# Designing an antibody Fv against RQC P-site tRNA stabilizing factor

The target was RQC P-site tRNA stabilizing factor.

Target sequence: MRVDKFLNVVNITKRRAISEDMCKSGVVGINGVIVKASKEVKVDDIITLHFTEYTQKYKVLALPSTKSIPKNAQNEYVVKL

Starting Fv, with heavy chain (HC) and light chain (LC) each numbered sequentially: VH: EVKLLESGPGLVAPSESLSITCTISGFSLKDAHISWIRQPPGKGLEWLGVIHIGGGKSFNSLFKSRLSITRDNSKSQVFLEMDSLQTDDTAMYYCAKGFGSVFIFYWGQGTSVTVSS VL: EIVMTQSPKFMSTSIGDRVNITCKATQNVDKLVTWYQQKPGQSPQALIFLASKRYTGVPARFTGSGSGTDFTLTINNVKSEDLADYFCLQGFSSPRTFGSGTKLEIK

In silico complex, binder last:
């Protein structure tokens, strides 16, 4: 699953366009490497979001098989570090 | 209430196979990761592997050639199978749940397996 | 694989004491460390996760610290019920690996 889709499906971003813009702006990393929107996410990856004032890390627990998940299911797919 | 319960054979002869069933309740198995861990008598904990949401699996490379992890979501059961047992496979075997295999919060009571001729 | 070196192996302490148990990882594991208590004849129980966060229902006298490679579990004001084995776990990479354990005895 592409990282831009993953961020949206697991409700880290509200819209996929936001995820694509973040990747285009060079603020999305996987395992310490800045990535393009098309980068595939794997279980156990650490995704880093570089905001202006701070960074936020997520540990990938699972890849969703659906196009969306309930908000209360997020912890089955990612853990905020 | 989240619960996990292991059921195994107790005694296994050397070179034979082990089969352990983990029966879960209080959550939906299809939405969970289930890890397997063992503890040899008087020793530390050894992580064996995990079955992820969606059925993907990861195994400790030390055991990978001998291990199988499967599940039946309709029965709320996860199965551990291990081939070619030796006496040093004698241990308490646990199934467990948490956030993926990263954090483990709920442990079964364990089932004792002795490998002896 | 990442080795978690735990020390001490054994500790004998008195009620009211402060105890430090350490785990050292062979590689950076970020904050992805969980501490467990295993009382005699029981399954392990989570105390601390994310290196420093107390699991639900864990008394405040248990604290955790560290990041990267060096992690500490601290037990303040030790009580008789704290007689147990203690283990760390790294959740950073597969395979998950436990520390060798610390046996805490109460005098």

All structures and outcomes here were predicted rather than measured, and real binding may differ.

## Design 1: LC L32F

Replacement LC L32F, in CDR-L1, left predicted affinity about level with that of the parent, the best design so far. Leucine had packed against target K59 and L81, and phenylalanine also reached target I46. However, LC F92 lost its own contact with I46, among other shifts, so the ring may simply have redistributed the packing. The starting Fv remained the parent.

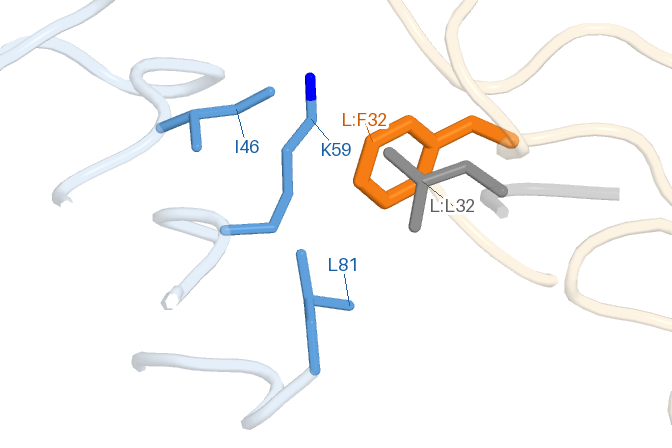
LC L32F with target I46, K59 and L81, showing the old side chain in gray, the new one in orange and target residues in blue. These views use one predicted model apiece and draw its polar contacts as dashes; the discussion ignores those that don't recur across predictions.

## Design 2: HC H33R + LC R96H

With HC H33R + LC R96H, predicted affinity was far lower. HC H33, in CDR-H1, had rested against target L61 and A62 and hydrogen-bonded to the backbone of E76. LC R96, in CDR-L3, had formed a salt bridge with target D44. The variant could not be placed reliably. A short, mostly neutral histidine would probably forfeit that bridge, but either replacement could have been responsible.

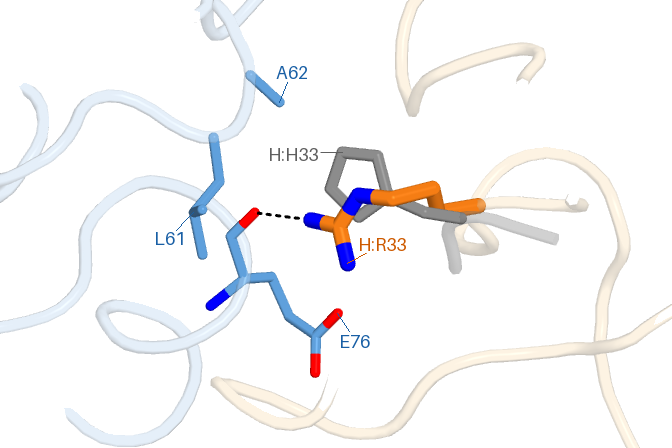
HC H33R with target L61, A62 and E76.

## Design 3: HC D31E + LC G91D + LC F92Q

The modelled interaction became much weaker with HC D31E + LC G91D + LC F92Q. In CDR-L3, F92 had packed against target I46 and made a backbone hydrogen bond to target K59, which LC G91 brushed. HC D31, in CDR-H1, had only grazed target E76. No dependable pose emerged, leaving the loss of hydrophobic cover over I46 as one possible cause.

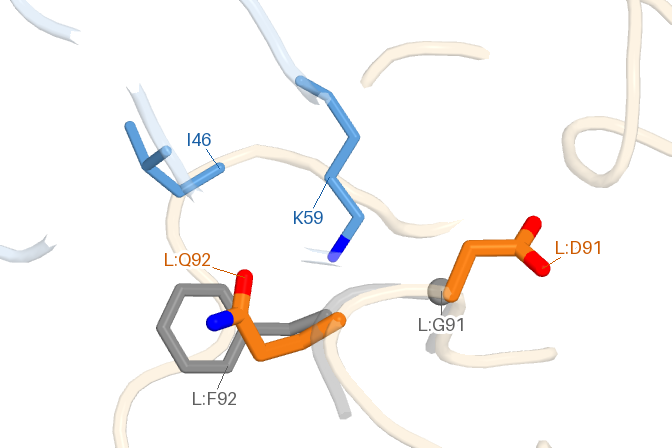
LC G91D + LC F92Q with target I46 and K59.

## Design 4: HC F99T + HC G100L

HC F99T + HC G100L, adjacent in CDR-H3, lowered predicted affinity sharply. The phenylalanine had lain against target N75, while the glycine scarcely reached target L61. The new binding geometry was uncertain. Leucine may have crowded the site or restricted a loop that needed glycine's flexibility, though its effect was not isolated.

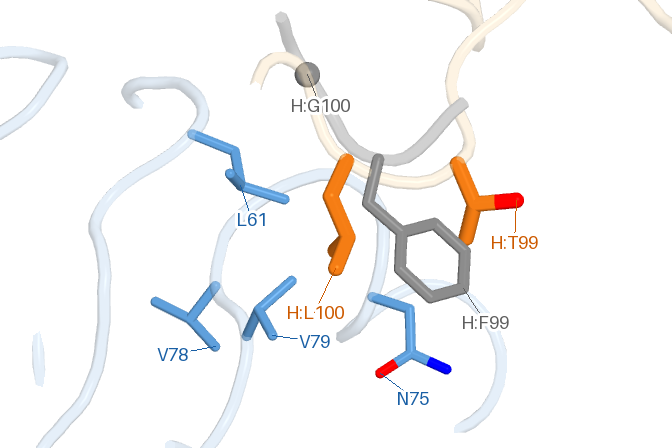
HC F99T + HC G100L overlaid on the parent's pose, with target L61, N75, V78 and V79.

## Design 5: HC F99E

The single replacement HC F99E weakened the modelled interaction. Packing against target N75 disappeared, and the new carboxylate sat close to target E76. Repulsion between these acidic groups plausibly outweighed a new contact between LC K31 and target L81.

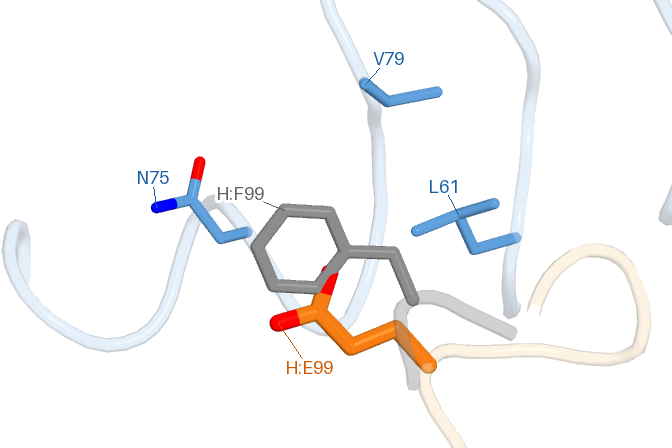
HC F99E with target L61, N75 and V79.

## Design 6: HC D31L + LC G91Y

Predicted affinity was lower for HC D31L + LC G91Y. The leucine lost aspartate's faint contact with target E76, and the tyrosine, despite its size, only brushed target K59. HC H52 and G100 gained contacts, but HC V102 left target K59 and L61, and HC F99 left target N75. This loss of CDR-H3 packing may explain the decline.

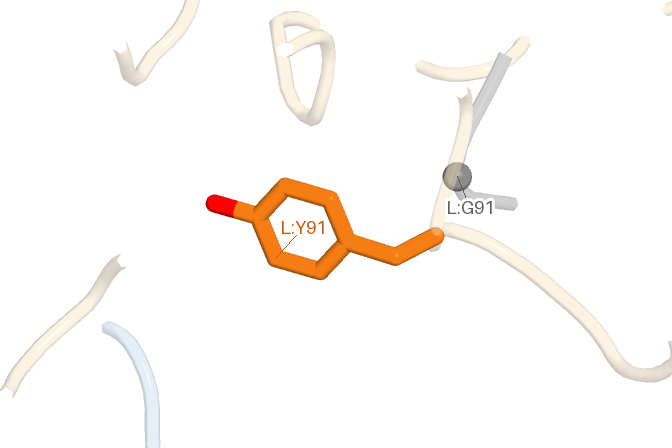
LC G91Y, with no target residue near enough to draw.

## Design 7: HC A32S + HC V102K

HC A32S + HC V102K gave a far weaker modelled interaction. HC A32, in CDR-H1, had hardly met target E76, whereas HC V102, in CDR-H3, had packed against target K59 and L61. The variant had no trustworthy pose. Putting a positive charge beside a lysine and a leucine would be expected to cost affinity, although the serine could also have contributed.

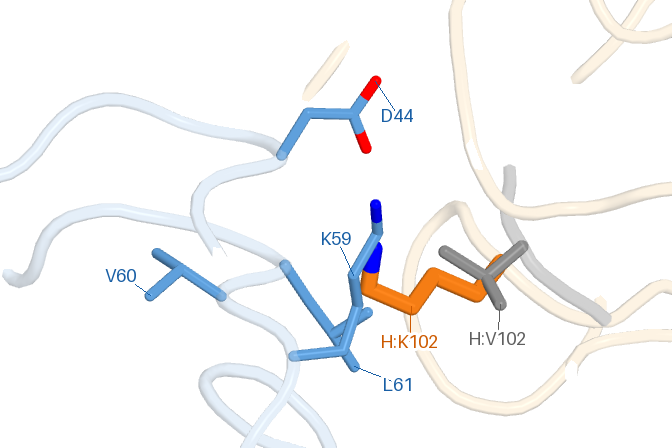
HC V102K overlaid on the parent's pose, with target D44, K59, V60 and L61.

## Design 8: HC D31R + HC H52F + LC L32Y

Combining HC D31R + HC H52F + LC L32Y lowered predicted affinity. Each new side chain found a partner: arginine hydrogen-bonded to target N72, phenylalanine in CDR-H2 packed against target V43 and A62, and tyrosine added target I46. Elsewhere, HC H33, F99 and F103 lost target A62, N75 and V79, respectively. The local gains apparently came at the expense of the existing fit.

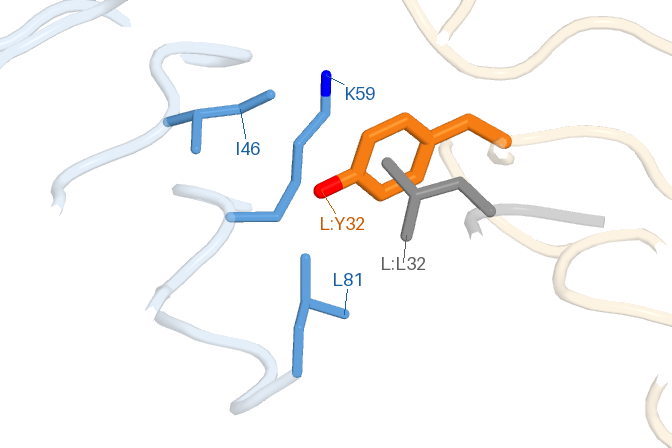
LC L32Y with target I46, K59 and L81.

## Design 9: LC L32W + LC S94F

After LC L32W + LC S94F, predicted affinity fell steeply. The leucine had fitted against target K59 and L81, and the serine, in CDR-L3, had just reached target D44. Both replacements added considerable bulk, so crowding was plausible, but there was no reliable pose to confirm it.

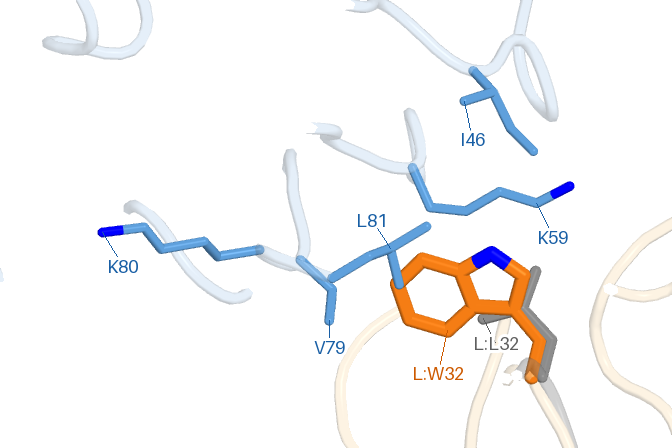
LC L32W overlaid on the parent's pose, with target I46, K59, V79, K80 and L81.

## Design 10: HC A32H + LC L32Y

HC A32H + LC L32Y made the modelled interaction much weaker. Histidine packed against and hydrogen-bonded to target E76, which alanine had only grazed. Tyrosine kept target K59 and exchanged L81 for I46, while LC L50 picked up target L81. These contacts did not explain so large a decline.

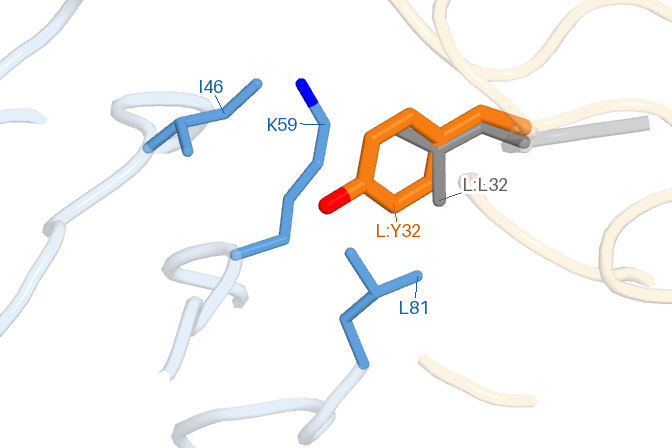
LC L32Y beside target I46, K59 and L81.

## Design 11: LC F92I

LC F92I alone gave lower predicted affinity. Isoleucine preserved both the packing against target I46 and the backbone hydrogen bond to target K59, and HC H33 and LC D30 gained contacts. No lost contact accounted for the result, though a flat ring may have suited this surface better than a branched side chain.

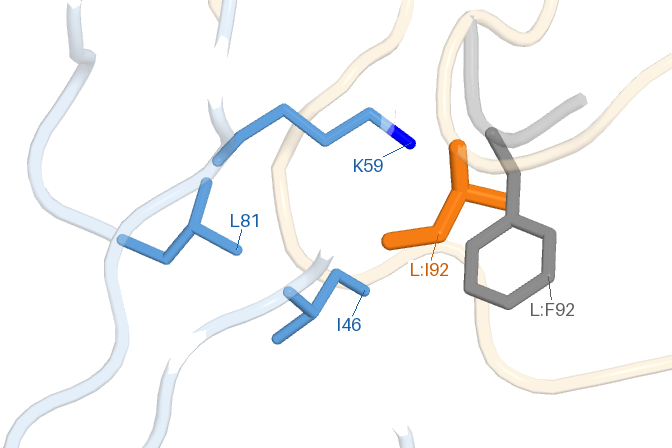
LC F92I with target I46, K59 and L81.

## Design 12: HC D31Y + LC R96G

The modelled interaction weakened with HC D31Y + LC R96G. Tyrosine merely skimmed target P70, E76 and Y77, and glycine gave up the salt bridge to target D44. HC K97 gained a bridge to target E76, while HC H33 lost target A62. As in design 2, the result suggested a role for the arginine without isolating it.

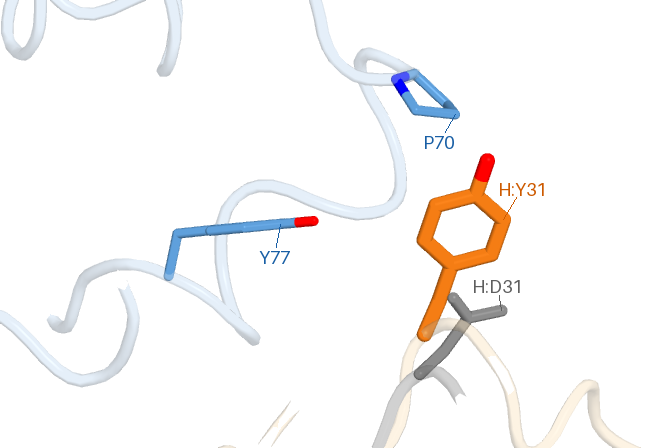
HC D31Y with target P70 and Y77.

## Design 13: HC F99L

The single replacement HC F99L raised predicted affinity. Leucine packed against target V79 in place of N75, although HC H33 lost target A62. A hydrophobic partner probably suited this position better than a polar amide, and leucine avoided the charge conflict seen with glutamate. This design became the parent.

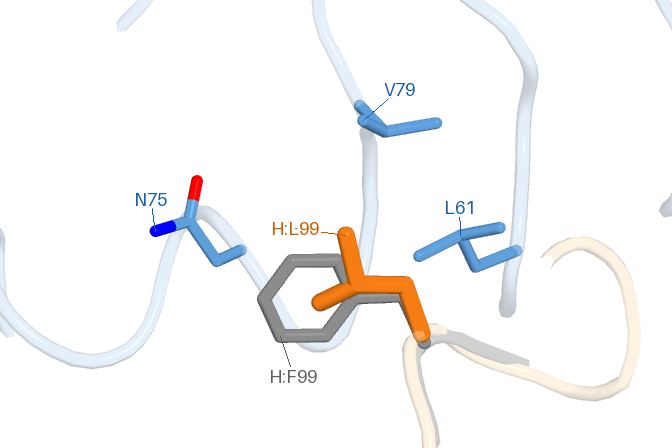
HC F99L with target L61, N75 and V79.

## Design 14: HC D31H + HC G56S

Adding HC D31H + HC G56S strengthened the modelled interaction. Histidine packed against target E76 and hydrogen-bonded to it, where aspartate had made only glancing contact. HC position 56, in CDR-H2, had no lasting contact before or after, and HC I53 lost target Y77. The histidine offered the more visible explanation, but neither replacement was tested alone. Both passed into the new parent.

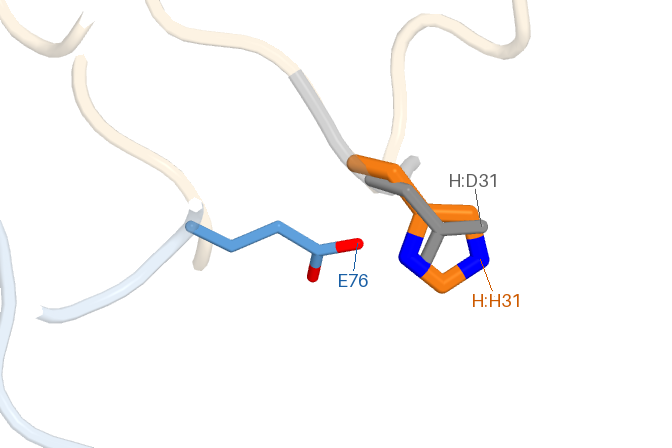
HC D31H with target E76.

## Design 15: HC H31D + HC H52R + HC I104L

With HC H31D + HC H52R + HC I104L, predicted affinity was higher. Arginine kept the hydrogen bond from HC position 52 to the backbone of target L61 and added packing against V43 and A62, a dual role suited to its long stem and polar tip. Restoring HC D31 surrendered a hydrogen bond and packing with target E76, and HC position 104, in CDR-H3, still made no stable contact.

Elsewhere, HC H33 and L99 gained packing against target E76, and HC I53 recovered target Y77. The improvement could not be assigned to one replacement, and all three were carried forward.

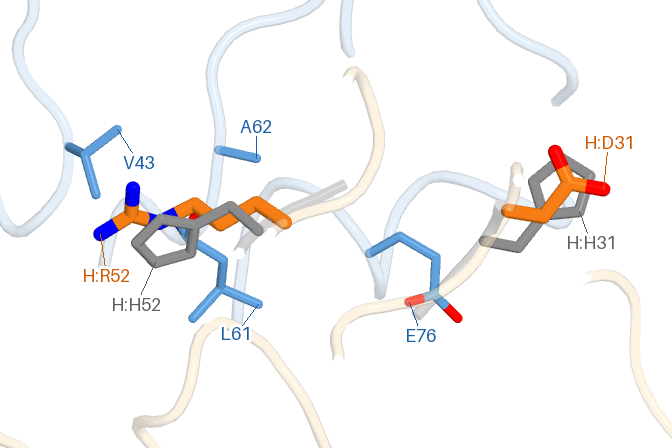
HC H31D + HC H52R with target V43, L61, A62 and E76.

## Design 16: HC A32T

HC A32T left the modelled interaction essentially unchanged. Alanine had no persistent contact in this parent, and threonine only brushed target E76, presumably too lightly to matter. The parent was retained.

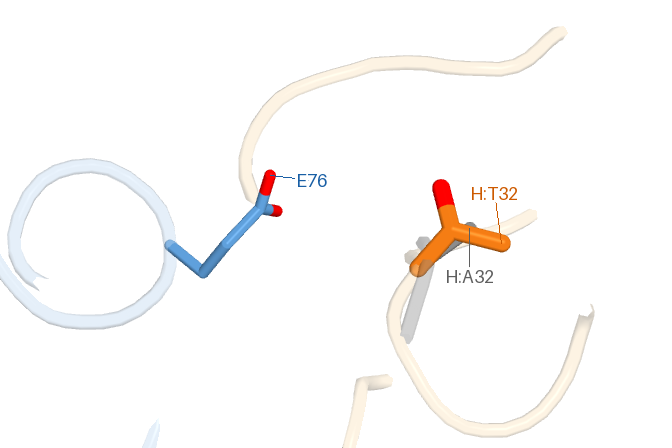
HC A32T with target E76.

## Design 17: HC S101D

Predicted affinity stayed about the same with HC S101D, in CDR-H3. Serine had made no regular contact, whereas aspartate approached the like charge of target D44. HC R52 lost target L61 and A62, and HC L99 lost target E76. The contacts did not explain why this was tolerated, and the replacement was not kept.

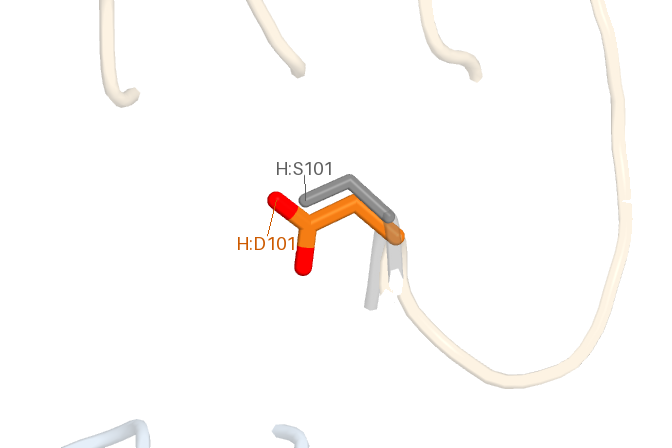
HC S101D, with no target residue near enough to draw.

## What the predictions favored

Design 15 was the best overall, with far higher predicted affinity than the starting Fv. It carried HC H52R + HC G56S + HC F99L + HC I104L.

Final sequences: VH: EVKLLESGPGLVAPSESLSITCTISGFSLKDAHISWIRQPPGKGLEWLGVIRIGGSKSFNSLFKSRLSITRDNSKSQVFLEMDSLQTDDTAMYYCAKGLGSVFLFYWGQGTSVTVSS VL: EIVMTQSPKFMSTSIGDRVNITCKATQNVDKLVTWYQQKPGQSPQALIFLASKRYTGVPARFTGSGSGTDFTLTINNVKSEDLADYFCLQGFSSPRTFGSGTKLEIK

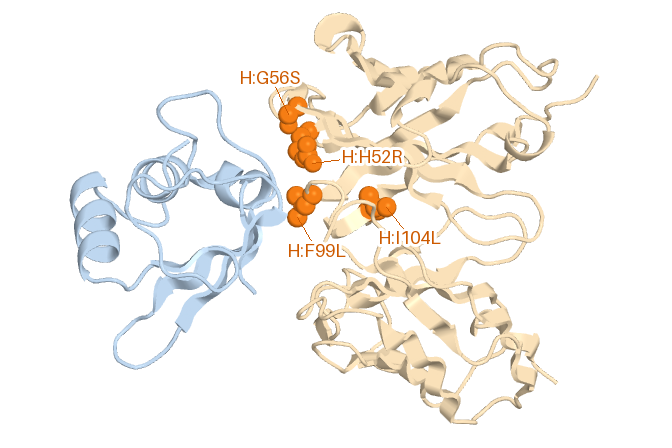
The final complex, with the target pale blue, the binder pale orange and side chains that differ from the start as orange spheres.

On the heavy chain, the predictions favored hydrophobic side chains: I53 against target E76 and Y77, V102 against target K59 and L61, and F103 against target V79. Leucine at HC 99, which ended up against target E76, was the only improvement shown in isolation. HC H33 and R52 combined packing with hydrogen bonds to the target backbone at E76 and L61, respectively.

On the light chain, they favored complementary charges, with D30 opposite target K57 and R96 opposite target D44. Phenylalanine at LC 92 outperformed isoleucine over target I46, while either leucine or phenylalanine served at LC 32.

The predictions argued against glutamate at HC 99, near target E76. Less certainly, because the replacements came in combination, they disfavored a charge at HC 102, loss of HC H33 or LC R96, larger residues at HC G100 or LC G91, and tyrosine or tryptophan at LC 32.